# Nanobody design against an Alphaproteobacteria membrane protein

The target is a membrane protein from Alphaproteobacteria, possibly a single domain of it: MVAHGNQRNKWRREAFIEAYGPGRFTIGDRVINGALLVLPDRWIPLDVAKFDHLDEDILTAIKPLMDGLDILLIGTGASMALIPGYVREWALAAHMSMDPMDSGAAARTFNVLLSEERRVAALLFPV

The starting nanobody, numbered sequentially along its chain, is: QVQLQESGGGLVQAGGSLRLSCAASGNTSRLIMMGWYRQAPGKEREFVAAITIVGDTNYADSVKGRFTISRDNAKNTVYLQMNSLKPEDTAVYYCASSGGSYWGQGTQVTVSS

The predicted pose of the binder on its target:
Amino acid sequence: MVAHGNQRNKWRREAFIEAYGPGRFTIGDRVINGALLVLPDRWIPLDVAKFDHLDEDILTAIKPLMDGLDILLIGTGASMALIPGYVREWALAAHMSMDPMDSGAAARTFNVLLSEERRVAALLFPV
Amino acid sequence: QVQLQESGGGLVQAGGSLRLSCAASGNTSRLIMMGWYRQAPGKEREFVAAITIVGDTNYADSVKGRFTISRDNAKNTVYLQMNSLKPEDTAVYYCASSGGSYWGQGTQVTVSS
């Protein structure tokens, strides 16, 4: 199912990450528990909550959602974590620039890039 | 293509200071995070500091309080202010971006006792 243009524009305005805290993020007026993938026009909750539990199955599942995007921010939790080699290889194969950082930095960076209409996604793990 | 050019290395006595610069040129639109790594002779390359396009910073524990990373987005340039230098800071310092996708040629920092 493809998102409508009007719905995409509305969600882009309301996709800003308004707050974050232990175990959760606030996007628009909604609180979302656990990890999530934030796209320019929507968000997708993930079944795992910790960066350590990221695996190739999750990356395979989200790969089709990366079509048309250039930049992936990875918010690894309370502090920046090193990216495993398989994640780096996945990003190269998807033709995406990938940058790991703590999740607060990722949220702030995502909002700025979104306001500049950049083709960015954020894979966020809560603090 | 992105080119990274470091400058500012040199020889300094322990306790002294140096300021490194890294200028990025080419297709810089994807340079969201830039940082510094270093490699001493016979050792693995190690993380030193990084800064995002919005100014968030991260530092290795060994340099916290002594080194300060900063960034001028208009010039696509990142700086590393290194104070209170120690002989163990002696290394080739590399500018890097995009999770290690682009690297400079390195600049030598030598701290003499």

All structures and effects here are computed rather than measured, with each effect coming from a comparison of predicted interfaces.

## Polar contacts of the binding loops

What does the mutation D56T, in the binder's CDR2, do to the starting design?

Prediction: The modelled interface deteriorates. D56 rests against the target's helical residue A105 and forms a salt bridge with R108. Threonine still touches A105 but has no charge to pair with the arginine, which probably accounts for the decline. A hydrogen bond from binder S98 to target S97 also disappears. The starting design remains the parent, the best so far and the basis for the next mutation.

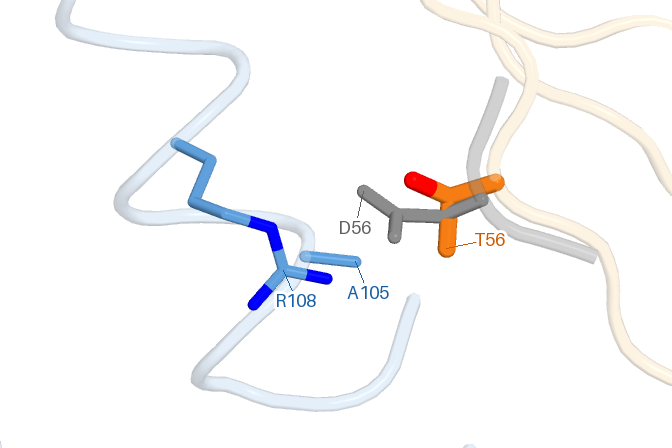
D56T beside target A105 and R108, with the old side chain in gray, the new one in orange and target residues in blue. Each close-up shows one of several predicted models, with close polar atoms joined by dashes; the text goes by what most predictions agree on, which may be fewer bonds.

How does the binder respond to S98R in CDR3?

Prediction: The mutation is predicted to be strongly deleterious. The parent's serine hydrogen-bonds to S97 on a target strand, whereas the arginine design cannot be placed on the target with confidence. A long, charged side chain may not fit so close to the strand.

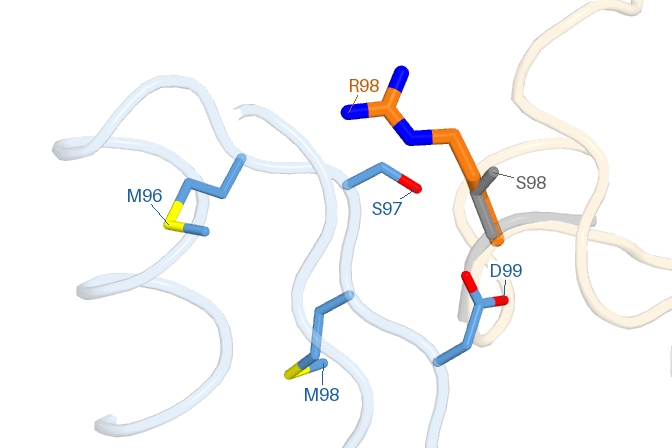
S98R with target M96, S97, M98 and D99.

What happens when S29Q in CDR1 is combined with S98K?

Prediction: Predicted binding is much weaker. In the parent, the backbone of S29 hydrogen-bonds to target R118 and S98 bonds to target S97, but this design has no reliable binding position. Lysine may pose the same difficulty as arginine, although the glutamine could also contribute.

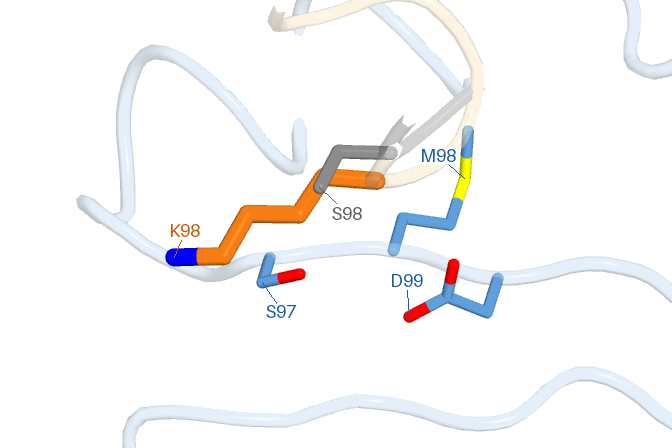
S98K with target S97, M98 and D99.

## CDR1 and CDR3 along the target's strands

What is the joint effect of the binder mutations I32P, in CDR1, and S98T?

Prediction: The pair is predicted to be roughly neutral, and the parent stays. Proline keeps the isoleucine's hydrophobic contacts with target I71 and L113 and adds L73. T98 exchanges the hydrogen bond to target S97 for one from its own backbone to target D99. Meanwhile, binder R30 stops packing against target D70 and S97, and binder V54 leaves target T109. Gains and losses may cancel.

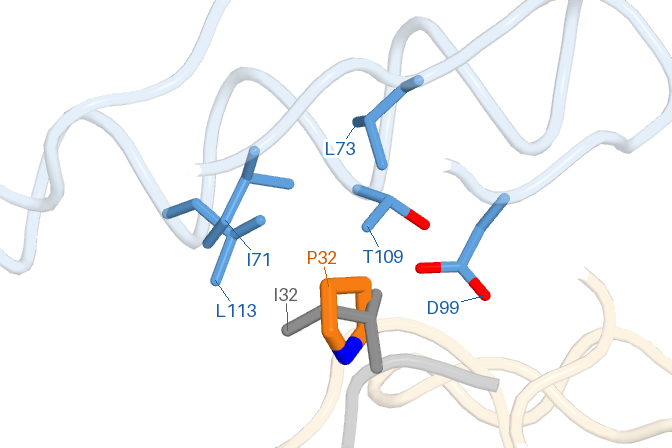
I32P among target I71, L73, D99, T109 and L113.

What follows from placing an acid in the binder's CDR1 with S29E?

Prediction: The predicted effect is negative. Glutamate keeps the backbone hydrogen bond to target R118 but forms no salt bridge with it. Binder I32 gains contact with target D99 while losing L113, binder D56 now packs against target R108, and the bond from binder S98 to target S97 is lost. The added charge finds no partner and seems to unsettle contacts elsewhere.

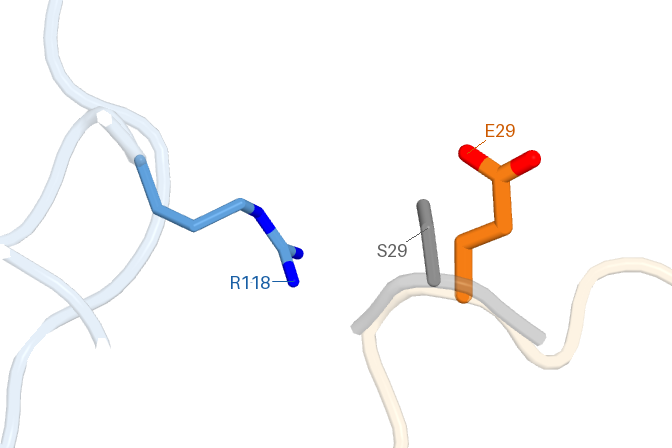
S29E beside target R118.

How does the binder fare with the aromatic substitution I32F?

Prediction: This mutation is expected to reduce affinity sharply. The parent's isoleucine lies against target I71 and L113, while phenylalanine leaves the binding arrangement uncertain. Both side chains are hydrophobic, so the likely problem is the size and shape of the ring.

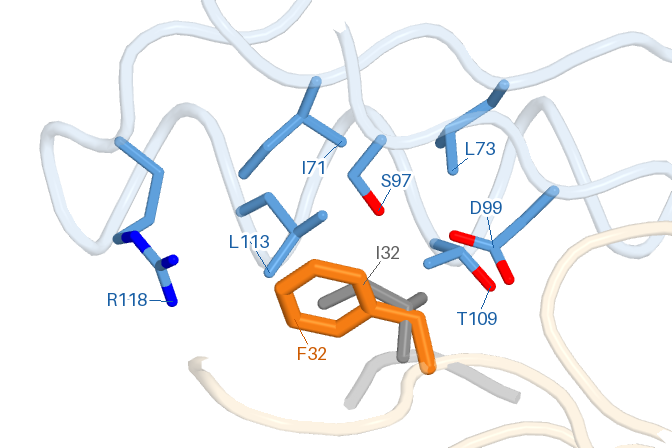
I32F with target I71, L73, S97, D99, T109, L113 and R118.

What does S98V, which removes a hydroxyl from the binder's CDR3, do?

Prediction: The modelled interface is about as good as before, so the parent is retained. Valine gives up the hydrogen bond to target S97 and lies against target P100. In CDR2, I53 gains contact with target L113 as V54 loses target T109. The serine's hydrogen bond therefore appears replaceable, at least by a compact side chain.

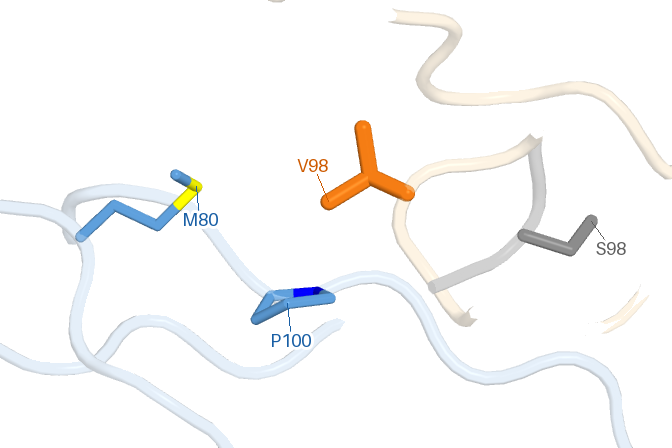
S98V with target M80 and P100, the old binder being laid onto the new pose.

## CDR2 beside the target's helix and loops

What comes of pairing the binder mutations D56G and N58R?

Prediction: The modelled interface deteriorates severely, and no dependable complex emerges. Glycine removes the side chain that meets target A105 and R108, while arginine replaces an asparagine that only grazes target M80. Losing an acid and adding a base near R108 could both be costly, but their effects cannot be separated here.

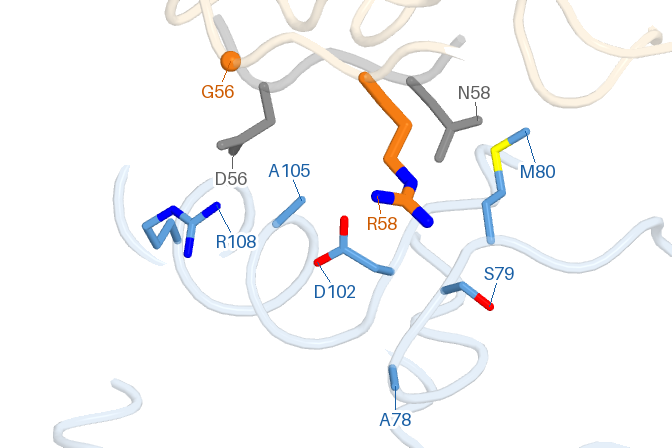
N58R and D56G with target A78, S79, M80, D102, A105 and R108.

What is the effect of N58D alone on the binder?

Prediction: The predicted effect is strongly negative, with no trustworthy placement on the target. The asparagine's faint contact with target M80 does not explain so large a change. Aspartate is nearly the same size, so its charge is the suspect, perhaps because target D102 is nearby.

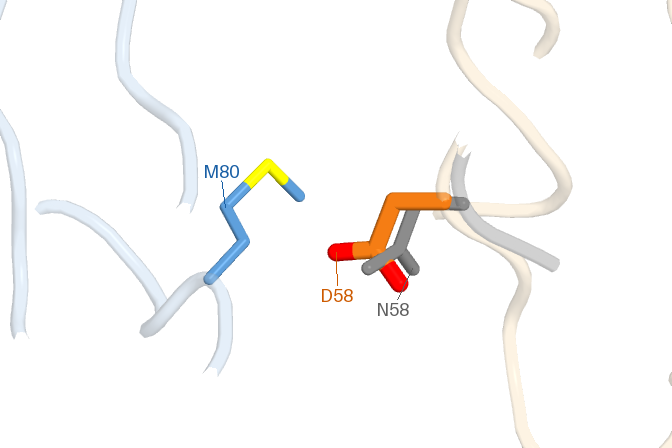
N58D beside target M80.

What happens when the binder gains tyrosines through S29Y and D56Y?

Prediction: Predicted binding is far weaker, and the binder's position becomes uncertain. Bulky rings replace the serine whose backbone meets target R118 and the aspartate that pairs with target R108. The salt bridge is no longer possible and either ring might crowd the interface, so neither mutation can be singled out.

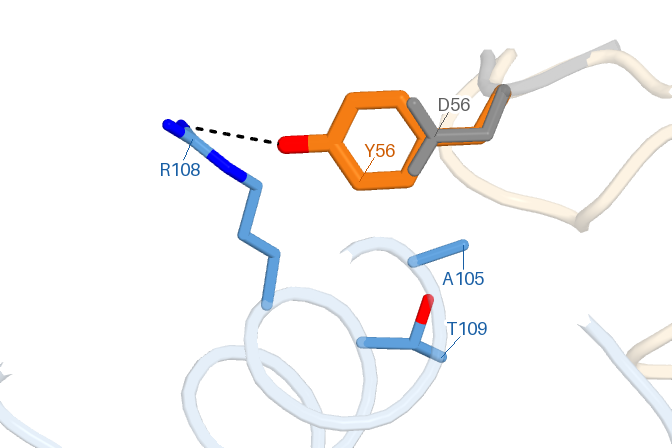
D56Y with target A105, R108 and T109.

How do I53T and D56N act together in the binder's CDR2?

Prediction: They are predicted to be highly deleterious, leaving no convincing bound arrangement. In the parent, I53 only brushes target T109, and D56 meets target A105 and R108. Asparagine preserves the aspartate's shape without its charge, so this result fits a need for the salt bridge. Making position 53 smaller and more polar may matter too.

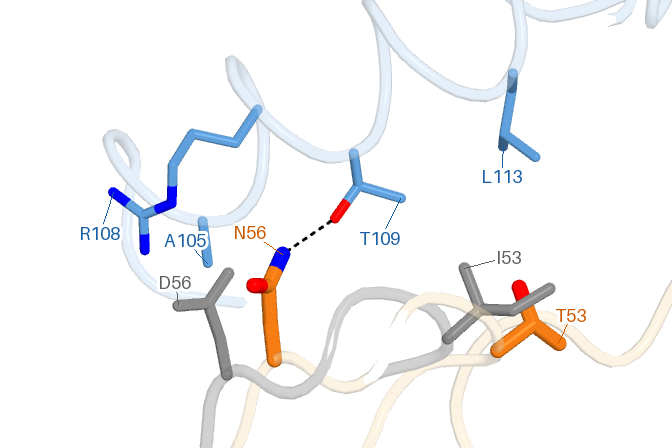
D56N and I53T with target A105, R108, T109 and L113.

What does the binder mutation N58H do?

Prediction: The modelled interface improves, and this design becomes the parent. Where asparagine hardly reaches target M80, histidine packs against M80 and M101 and hydrogen-bonds to both the backbone and side chain of D102. Its ring offers a flat face for methionines and nitrogens for polar partners. That combination plausibly suits this mixed surface, where aspartate would bring like charges together.

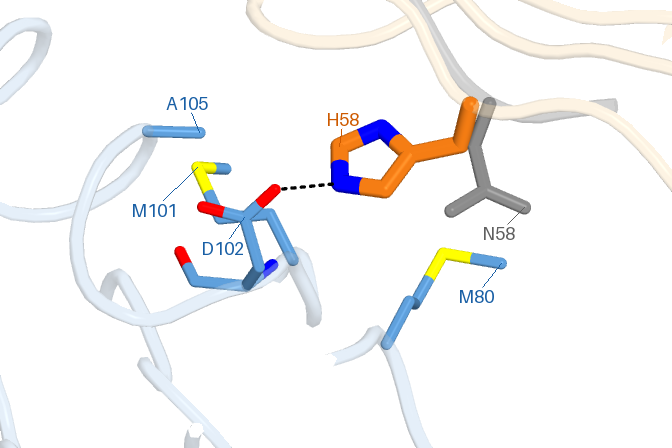
N58H with target M80, M101, D102 and A105.

With H58 in place, what is the effect of lengthening the binder's acid through D56E?

Prediction: The mutation is expected to reduce affinity, so D56 stays. Glutamate keeps the contact with target A105 and the salt bridge with R108, and it also packs against that arginine. Farther away, binder R30 trades its salt bridge with target D70 for a hydrogen bond to that residue's backbone. The local contacts do not explain the decline, though the longer, more flexible side chain may shift the binder.

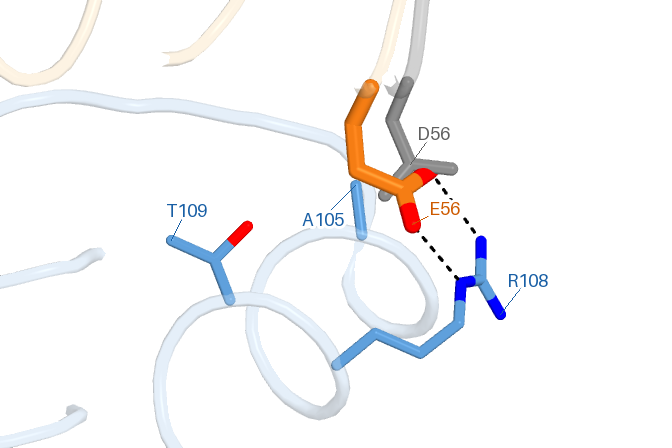
D56E with target A105, R108 and T109.

## The hydrophobic patch and neighbouring contacts

What does I32P do by itself in the parent carrying H58?

Prediction: Predicted binding is stronger, and the mutation is carried forward. Proline again adds target L73 to the contacts with I71 and L113. Binder R30 moves from target D70 to a salt bridge with E116, and its backbone takes over from S29 in bonding to target R118. Framework residue F47 also reaches target L82.

The compact ring probably fits the hydrophobic patch while constraining CDR1. The earlier neutral design with this proline included S98T and lacked H58, so either difference could explain the contrast.

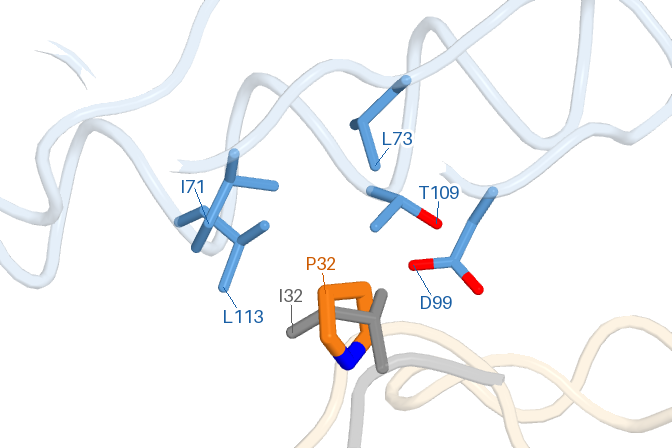
I32P in the H58 parent, with target I71, L73, D99, T109 and L113.

What results from trimming the binder's side chains with V54A and S98G?

Prediction: The pair is predicted to be beneficial and joins the parent. Position 54 moves its contact from target V112 to R108, and binder T52 gains a hydrogen bond to target T109. G98 loses the serine's packing and hydrogen bond with target S97 but keeps the backbone bond to target D99 that is present in this parent. Smaller residues may let both loops settle closer, although neither mutation can take the credit alone.

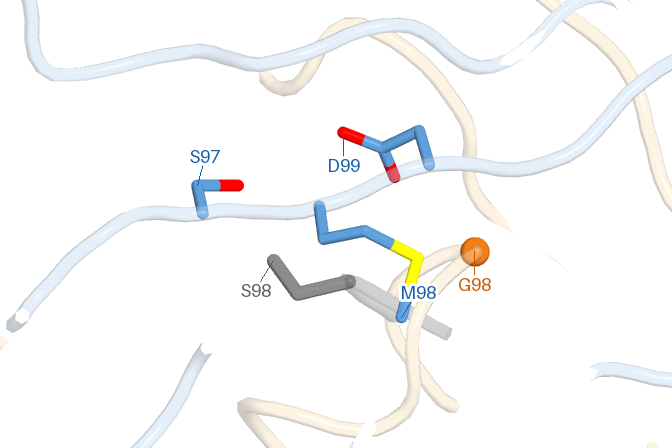
S98G with target S97, M98 and D99.

How does the binder respond to P32Y together with G100P in CDR3?

Prediction: The modelled interface deteriorates greatly, and the binder adopts a different orientation. P32 lies against target I71, L73, D99 and L113, whereas tyrosine ends up on I83, R88 and M98. The proline at binder position 100 has no consistent target contact, where glycine lightly touches target R88. As with phenylalanine, the ring may be too large for the patch, but a stiffer CDR3 could also contribute.

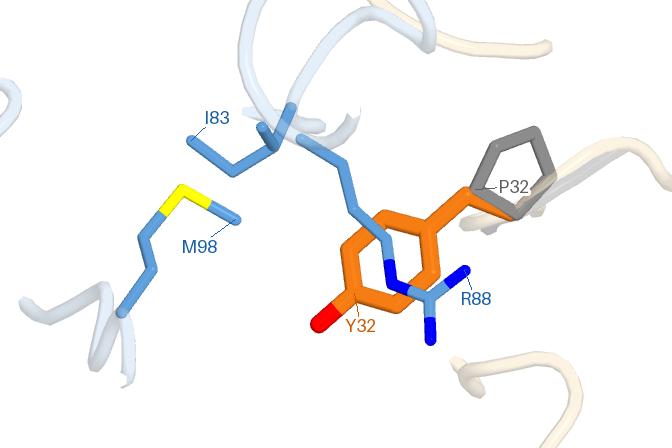
P32Y with target I83, R88 and M98, the old binder being laid onto the new pose.

What happens with the binder mutations P32G and G100S?

Prediction: The predicted effect is large and negative, so the parent is kept. G32 only skims target I71, T109 and L113, and S100 makes no lasting contact. Binder R30 returns from target E116 to D70, and the backbone bond to target R118 passes back to S29. Binder G98 also loses its bond to target D99. Glycine probably leaves the patch underfilled and CDR1 looser, though the serine's share is unknown.

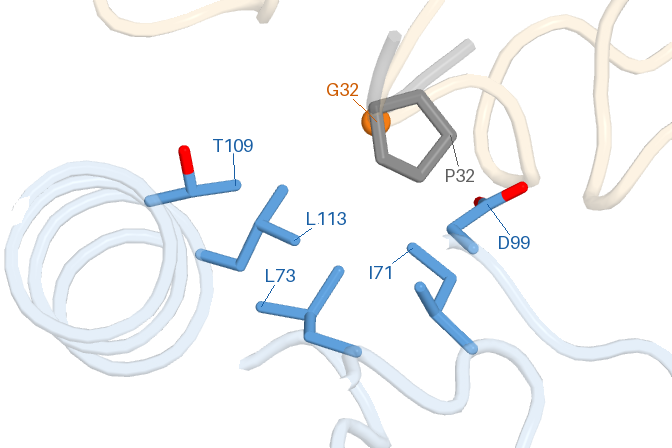
P32G with target I71, L73, D99, T109 and L113.

## The assembled interface

The best design carries I32P, V54A, N58H and S98G, and its confidently modelled interface is predicted to be far better than the starting one: QVQLQESGGGLVQAGGSLRLSCAASGNTSRLPMMGWYRQAPGKEREFVAAITIAGDTHYADSVKGRFTISRDNAKNTVYLQMNSLKPEDTAVYYCASGGGSYWGQGTQVTVSS

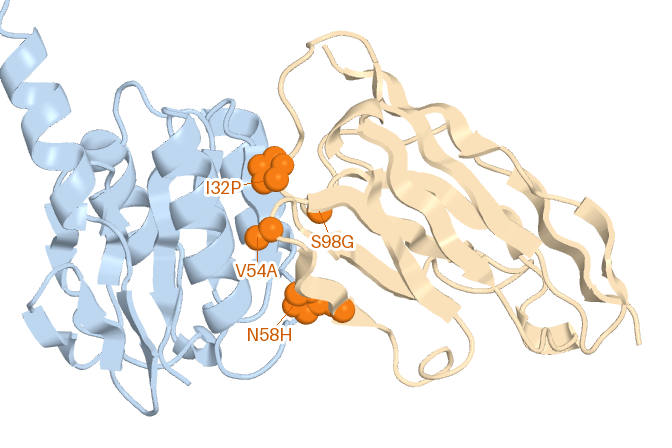
The whole final complex, with the target in pale blue, the binder in pale orange and side chains that differ from the start as orange spheres.

In CDR1, the predictions favor a compact hydrophobic residue at position 32, with proline the best of those tried against target I71, L73 and L113. Binder R30 supplies a salt bridge to target E116, while binder M33 covers target D99, P100 and M101.

In CDR2, they favor aspartate at 56 for target R108 and histidine at 58 for target M80, M101 and D102. Around these, binder T52 bonds to target T109, I53 meets target V112 and L113, and a small A54 lies against target R108. Framework F47 adds packing on target M80.

In CDR3, they favor a small residue at 98. The backbone does the binding here, with binder G98 bonding to target D99 and binder G99 to target R88, M98 and D99.

The predictions argue against aromatic rings at binder position 32, long basic side chains at 98, an acid at 29 or 58, and neutralizing or lengthening D56. Glycine at 32 and replacements for binder G100 also look unfavorable, but they appear only in paired mutations.